Fitting a minibinder to phosphoribosylglycinamide formyltransferase

An arginine projects from a helix of phosphoribosylglycinamide formyltransferase, an enzyme of purine biosynthesis, offering a positive charge beside loops with hydrophobic side chains and accessible backbone. This surface was the target for a 64-residue minibinder. None of the binders here was made or tested, and both structures and binding effects are predictions.

The target sequence: MSISRPVRLRVAVLASGRGSNLQAMIDAIESGQLPAEIVCVISNKKDAAALERARKHGLKDLFVDPKPFSGRPDSREAYDLALLEILQQHEVELVLLAGYMKIVTRVLVNAYANRMMNIHPSLLPSFPGLDVQKKALEWGCKLAGCTVHFVTEGVDEGPIIIQAAVPILDHDTPDTLAARILVQEHKIYPRAVQLFAEGRLRVEGRRVLIDAAKPEGEAIANA

The starting binder: GRNYTFDELKKIALKYPILRKLFKKVGATEKQLDDQIKKFKKENKNATQDEIEDYIFNYFRGYI

Predicted structure:
């Protein structure tokens, strides 16, 4: 199917906290790097700083309270169905998880198959689990980094889109390493979204292939 | 910490079904799990079952 993309990719950001990667996305859009529009920022936490960040930049902020759904056997699916209705109303083409802490069910994952991304502060599959930066330091690793990936059903991380490695320095603490990794997170997450907007991501099983850039708007030879 | 026994995993899976898949993939100890639940409940006294599950999932997220 040939998809005609609008001038700007319509993006929603889901966040539960600070949303520093949301700020990186906003900056990339405002600089002209990223041909996207953040059409809404959604949180399951009323006090999420990401919502305040959205308001400061004139973006639509939405608190969707999970409490009315709690206590039901289908509480998670019902909540995600409410989110899906919002995403559809805003014609969202790509969903970004930016510190979103609520488990995402198949309701959202299936609706946004290969159209939902997350970022993790390790070189997946390395350092699953507890205090990623602390574990890398304790193991004596010389490299750390971050990973952008598609979100798939269940608890598995989906196919990897981009990874960036950083050095681990002899005097690093978990905090200094996390800060160095965060600089790279702020680069590769907008880059992954850019590649999506350009139609350059092709999912083949566990692999994401990146196609060559397509010439647009000018008469330039493709090769 | 120590690996979970079969009975301990069964009890946790009965209480937190979404976490059963995660525990099968991660060798989290009972102590690690209990410590994190206790810490979260102390800081969030009115936490729902879903909120506890979300916290534990994210604490062990990427551990697969």
């Amino acid at each position: 199917m040939s998809i005609s993309r609008p001038v700007r990719l319509r993006v929603a950001v889901l966040a539960s906290g600070r949303g520093s990667n949301l700020q990186a996305m906003i900056d990339a859009i405002e600089s002209g790097q990223l041909p996207a529009e953040i059409v809404c920022v959604i949180s399951n936490k009323k006090d999420a700083a990401a919502l305040e960040r959205a308001r400061k930049h004139g973006l639509k902020d939405l608190f969707v309270d999970p409490k009315p759904f709690s206590g039901r056997p289908d509480s998670r699916e019902a909540y995600d169905l409410a989110l899906l209705e919002i995403l559809q109303q805003h014609e969202v083409e790509l969903v970004l998880l930016a510190g979103y802490m609520k488990i995402v069910t198949r309701v959202l994952v299936n609706a946004y198959a290969n159209r939902m991304m997350n970022i993790h502060p390790s070189l997946l599959p390395s350092f699953p689990g507890l205090d990623v930066q602390k574990k890398a330091l304790e193991w004596g690793c010389k490299l750390a980094g971050c990973t952008v990936h598609f979100v798939t059903e269940g608890v598995d991380e989906g196919p990897i889109i981009i990874q960036a490695a950083v050095p681990i320095l002899d005097h690093d603490t978990p905090d200094t390493l996390a800060a160095r990794i965060l600089v790279q997170e702020h680069k590769i997450y907008p880059r992954a979204v850019q590649l999506f907007a350009e139609g350059r991501l092709r999912v083949e099983g566990r692999r994401v292939l990146i196609d060559a850039a397509k010439p647009e708007g000018e008469a330039i030879a493709n090769a | 910490g120590r690996n979970y026994t079969f009975d301990e995993l069964k009890k946790i899976a009965l209480k937190y079904p979404i976490l059963r898949k995660l525990f099968k993939k991660v060798g989290a100890t009972e102590k690690q799990l209990d410590d994190q639940i206790k810490k979260f409940k102390k800081e969030n006294k009115n936490a729902t079952q879903d909120e506890i599950e979300d916290y534990i999932f994210n604490y062990f997220r990427g551990y697969i």

That arginine, the target's Arg76, began in salt bridges with Asp50, Glu53 and Asp54 on the binder's fourth helix. Further along that helix, Phe57 rested against the target's Ile103 and Val155, and Asn58 met the target's Met101. A script chose the replacements, building each variant from the incumbent, the best design up to that point.

E53D+F57R+N58Q in the binder was predicted to be about on par with the incumbent, and was not kept. On the fourth helix, the shorter Asp53 lost the salt bridge to the target's Arg76, while Arg57 brought a like charge near it and gave up the target's Val155. Gln58 kept the hydrogen bond to the target's Met101 backbone and added contacts with its Ile103 and Leu130. The binder shifted, and its gains may have offset its losses.

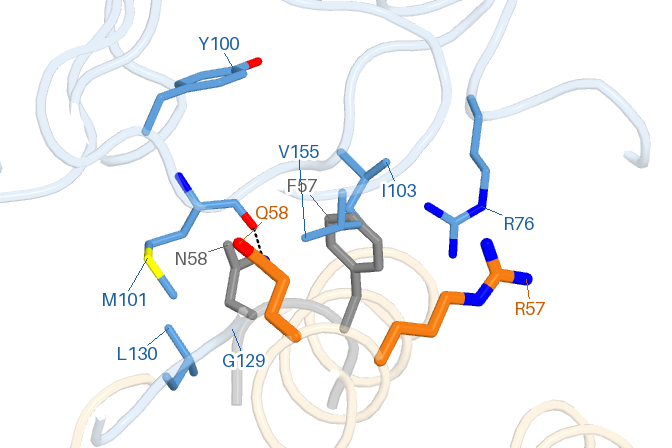
N58Q and F57R, with old side chains in gray, new ones in orange, and target residues including Arg76, Met101, Ile103 and Leu130 in blue. Only one of the repeated predictions is pictured each time, with dashes for its possible hydrogen bonds; the text goes by what most predictions agree on, which may be fewer bonds.

E51F+D54F yielded a binder expected to grip the target less firmly than the incumbent. Glu51, on the binder's fourth helix, had only grazed the target's Lys45. Asp54 had done much more, pairing with the target's Arg76, lying against its Lys102 and hydrogen bonding to its Ile103 backbone. Phenylalanine can supply neither polar interaction, a plausible cost, although the variant could not be placed reliably on the target.

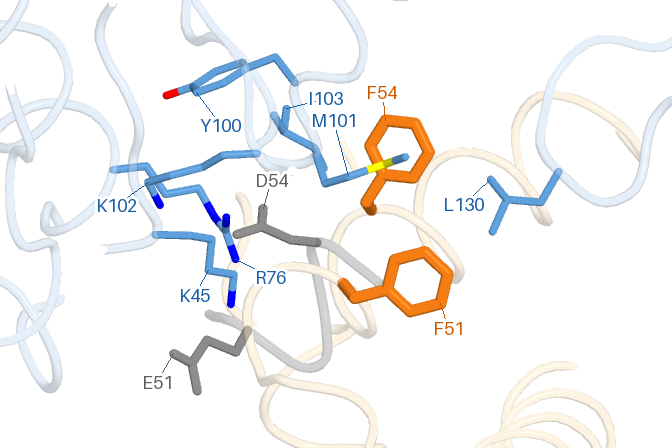
D54F and E51F with the target's Lys45, Arg76, Lys102 and Ile103.

With D54R+I64R, the binder was predicted to bind more loosely. Its position was uncertain, but an arginine at 54 would present a positive charge to the target's positive Arg76 and Lys102. Replacing the binder's terminal Ile64 also removed a hydrophobic partner for the target's Val155, so either change could have contributed.

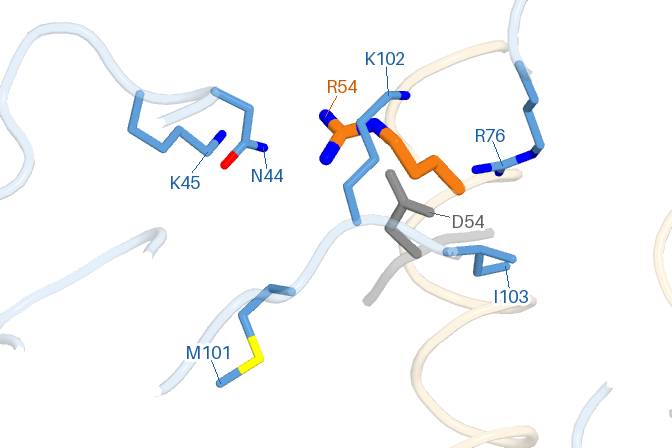
D54R laid onto the earlier design's pose, near the target's Arg76, Lys102 and Ile103.

Where K21I+D54E+R61Y was made, the computed affinity slipped. Lys21, on the binder's second helix, had no lasting target contact, and Arg61, on the fourth, had only brushed the region around the target's His120. Glutamate preserved the charge at 54, but its extra carbon may have spoiled the hydrogen bond geometry. With three replacements and no dependable structure, that remained a guess.

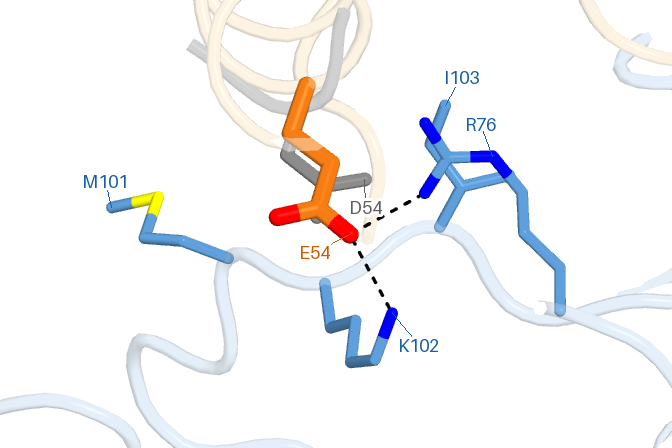
D54E beside the target's Arg76, Met101, Lys102 and Ile103.

The predicted affinity conferred by K25H+N58L+R61H trailed that of the incumbent. The binder's Lys25, on the second helix, had formed a salt bridge with the target's Asp156, which a mostly neutral histidine would struggle to keep. Leucine at 58 lacked the amide suited to the target's Met101 backbone. No clear binding arrangement emerged to test either explanation.

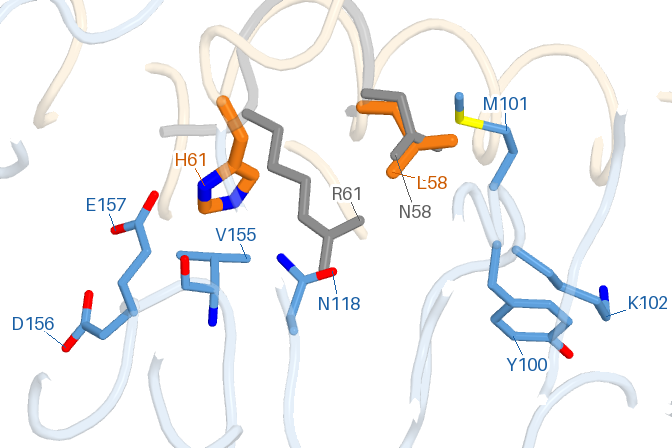
R61H and N58L laid onto the earlier design's pose, with the target's Met101, Asn118 and Asp156.

According to the structural model, Y63L+I64N increased binding to the target, and this variant became the incumbent. In the binder's tail, Tyr63 had leaned on the target's Pro128, whereas Leu63 settled against its Pro121. The polar Asn64 let go of the target's Val155. The binder also moved, bringing its Lys25 and Val26 onto the target's Pro128, so the benefit may have come from the new seating as a whole.

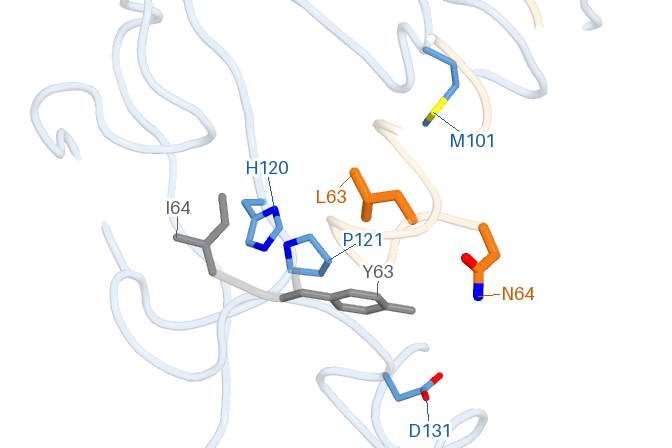
Y63L and I64N, with the old binder laid onto the new pose, near the target's Met101, His120, Pro121 and Asp131.

N58L+Y59W+F60T was predicted to make a poorer binder than the new incumbent. On the fourth helix, Leu58 traded the hydrogen bond to the target's Met101 for contacts with its Leu130. The binder's Tyr59 and Phe60 had both rested on that leucine, but Trp59 only skimmed it and Thr60 made no stable contact. As the binder shifted, its second helix also lost hydrophobic contacts with the target's Ile103 and Val155.

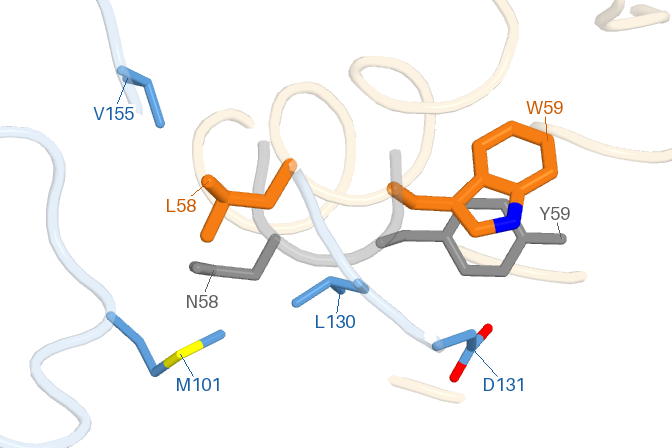
N58L and Y59W with the target's Met101, Leu130, Asp131 and Val155.

N58I+R61G gave a binder modelled as holding the target less firmly. Ile58 still touched the target's Met101 but no longer hydrogen bonded to its backbone. In the incumbent, Arg61 lay against the target's Val155 and paired with its Asp156, interactions that glycine has no side chain to make. The binder moved, and its new contacts elsewhere apparently did not compensate.

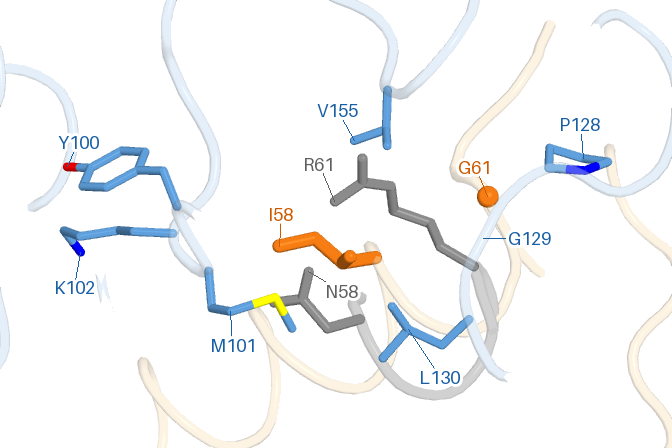
N58I and R61G with target residues including Met101, Lys102, Leu130 and Val155.

With L22E+E53R, the binder was expected to bind far more loosely. The second helix's Leu22 had covered the target's Val155, and Glu53 had paired with the target's Arg76. The variant had no trustworthy placement, but a charge facing a hydrophobic patch and an arginine facing another arginine were both plausible liabilities.

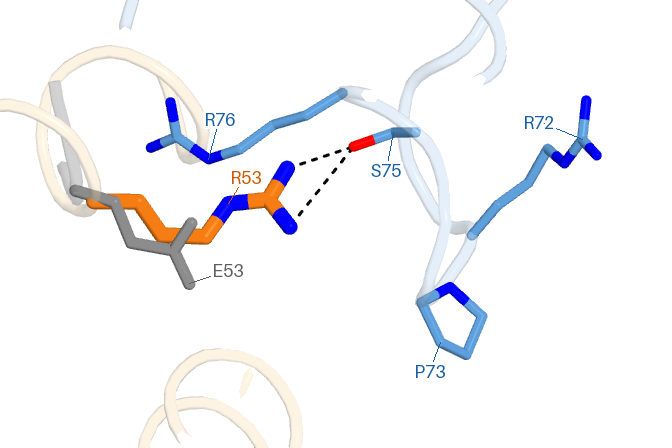
E53R near the target's Arg72, Pro73, Ser75 and Arg76.

Where K15G was made, the predicted affinity climbed, and the replacement was carried forward. Neither lysine nor glycine at this position in the binder's first helix had a steady target contact. The neighboring Tyr16 moved its packing from the target's Arg76 to its Ile103, and the binder's Arg61 backbone gained a hydrogen bond to the target's His120, while some second-helix contacts disappeared. Glycine may have allowed a local backbone adjustment, but the contacts did not establish a cause.

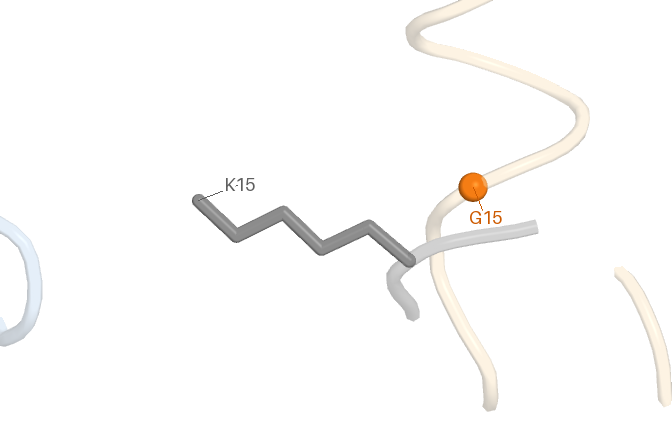
K15G, with the old binder laid onto the new pose and no target residue close enough to draw.

The computed affinity of T48N+D54V fell far behind that of the incumbent. Thr48, in the loop before the binder's fourth helix, had touched the target's Ser70. Valine at 54 is close to aspartate in size but offers no charge to the target's Arg76 and no side-chain acceptor to its Ile103 backbone. That seemed the likelier problem, though the complex was too uncertain to inspect.

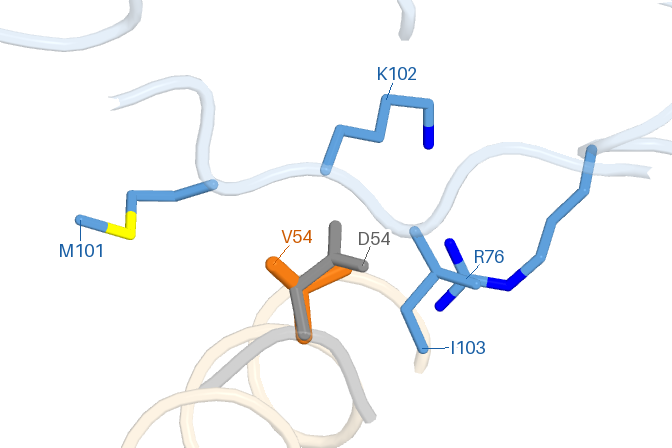
D54V laid onto the earlier design's pose, with the target's Arg76, Met101, Lys102 and Ile103.

In the model, D54Q alone sharply decreased binding. Glutamine can still form hydrogen bonds, but it is neutral and longer than aspartate, and the binder no longer found a convincing position. This variant isolated position 54. Together with the earlier replacements there, it suggested that a short acid best serves the target's Arg76 and Ile103 backbone at once.

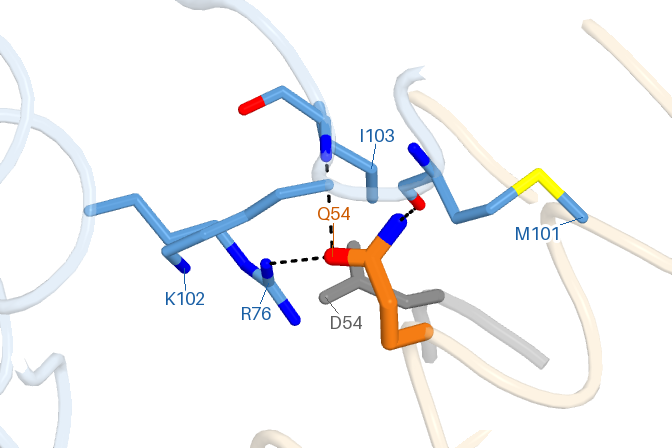
D54Q among the target's Arg76, Met101, Lys102 and Ile103.

Y4F+I52F+Y59K was predicted to make a far better binder, and it became the incumbent. Binder positions 4, in the opening loop, and 52, in the fourth helix, had no sustained target contact before or after. Lys59 only grazed the target's Leu130, where tyrosine had packed. The gains appeared elsewhere: the binder's Lys25 reached the target's Glu157, Gln36 met the target's Leu130, and Phe60 formed a backbone-to-backbone hydrogen bond with the target's Gly129. Altered packing within the binder might explain this, but no single replacement could be credited.

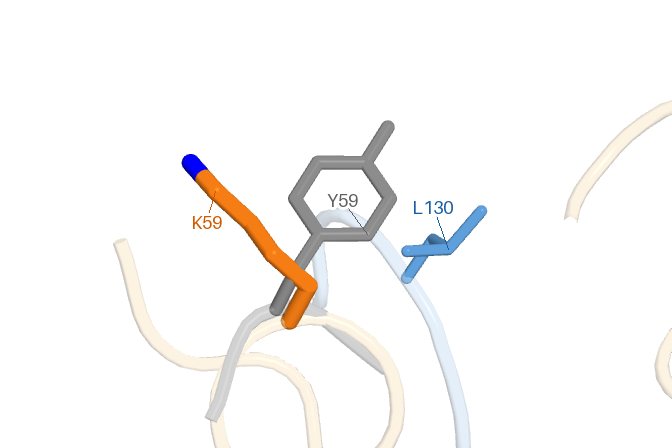
Y59K beside the target's Leu130.

Q32D+R61G yielded a binder with a weaker predicted grip than the incumbent. On the third helix, Gln32 had lain against the target's Leu130, a contact the shorter, charged aspartate lost. Gly61 gave up the interactions with the target's His120, Val155 and Asp156. The binder shifted, and although its Leu63 found new partners, the contacts gained in the previous variant vanished.

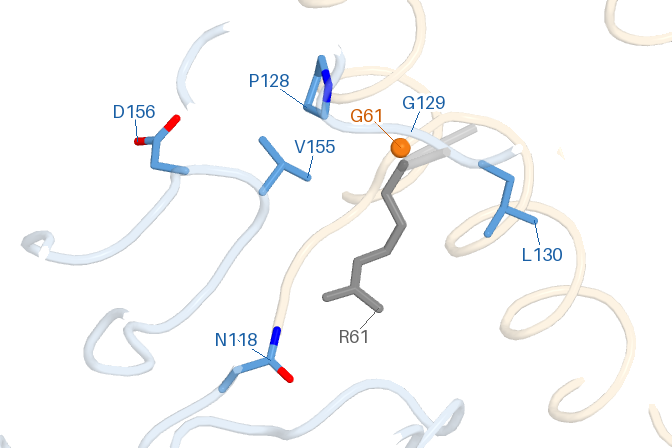
R61G with target residues including Pro128, Gly129, Val155 and Asp156.

With I18F+Q32D+R61G, the binder was again modelled as binding more loosely than the incumbent. On the second helix, Ile18 had scarcely reached the target's Ile103, whereas the larger Phe18 spread across its Ile103, Gly154 and Val155. This added hydrophobic contact did not appear to repay the losses at binder positions 32 and 61, and in the shifted complex the binder's Tyr16 also left the target's Arg76 and Ile103.

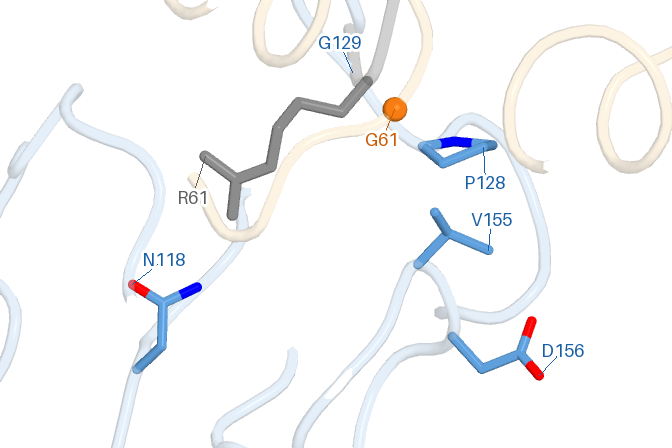
R61G near the target's Asn118, Pro128, Gly129, Val155 and Asp156.

The affinity predicted for E53D+D54Q+F60T lagged far behind the incumbent's. The variant shortened one binder acid paired with the target's Arg76, neutralized another, and removed the ring resting on the target's Leu130. Its binding geometry was unresolved. Since D54Q alone had caused a large predicted drop, little could be concluded about the other two replacements.

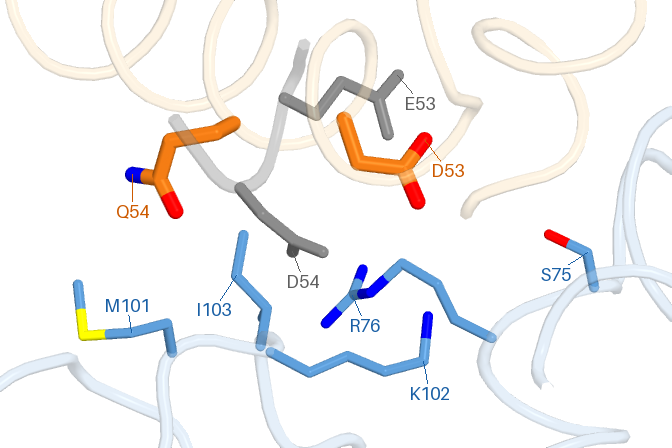
D54Q and E53D with target residues including Ser75, Arg76, Lys102 and Ile103.

The best design overall carried Y4F+K15G+I52F+Y59K+Y63L+I64N. It was predicted to bind far better than the starting binder, with a confidently modelled interface.

Its sequence: GRNFTFDELKKIALGYPILRKLFKKVGATEKQLDDQIKKFKKENKNATQDEFEDYIFNKFRGLN

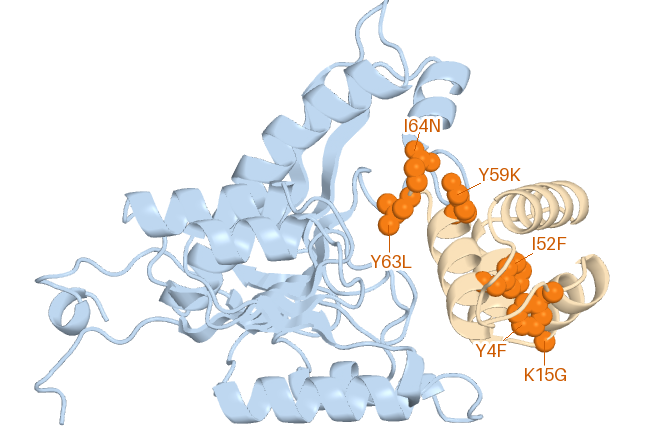
The whole final complex, with the target in pale blue, the binder in pale orange, and side chains that differ from the start as orange spheres.

The predictions favor a binder that meets the target's Arg76 with acids at positions 50, 53 and 54. Aspartate at 54 has the strongest support: every variant replacing it fared worse, even with glutamate, though only glutamine was tried alone. Nearby, they favor an amide at binder position 58 for the target's Met101 backbone and arginine at 61 for its Val155 and Asp156, both judged from combined replacements.

Around these polar anchors, the best model places the binder's Tyr16, Leu22 and Phe57 over the target's Ile103 and Val155, with Val26 on the target's Pro128, Phe60 on its Leu130 and Leu63 on its Pro121. Positions outside the interface also deserve attention, as glycine at 15 showed. The predictions discourage replacing the binder's Asp54, putting leucine or isoleucine at 58, trimming 61 to glycine, or combining an acid at 22 with a positive charge at 53.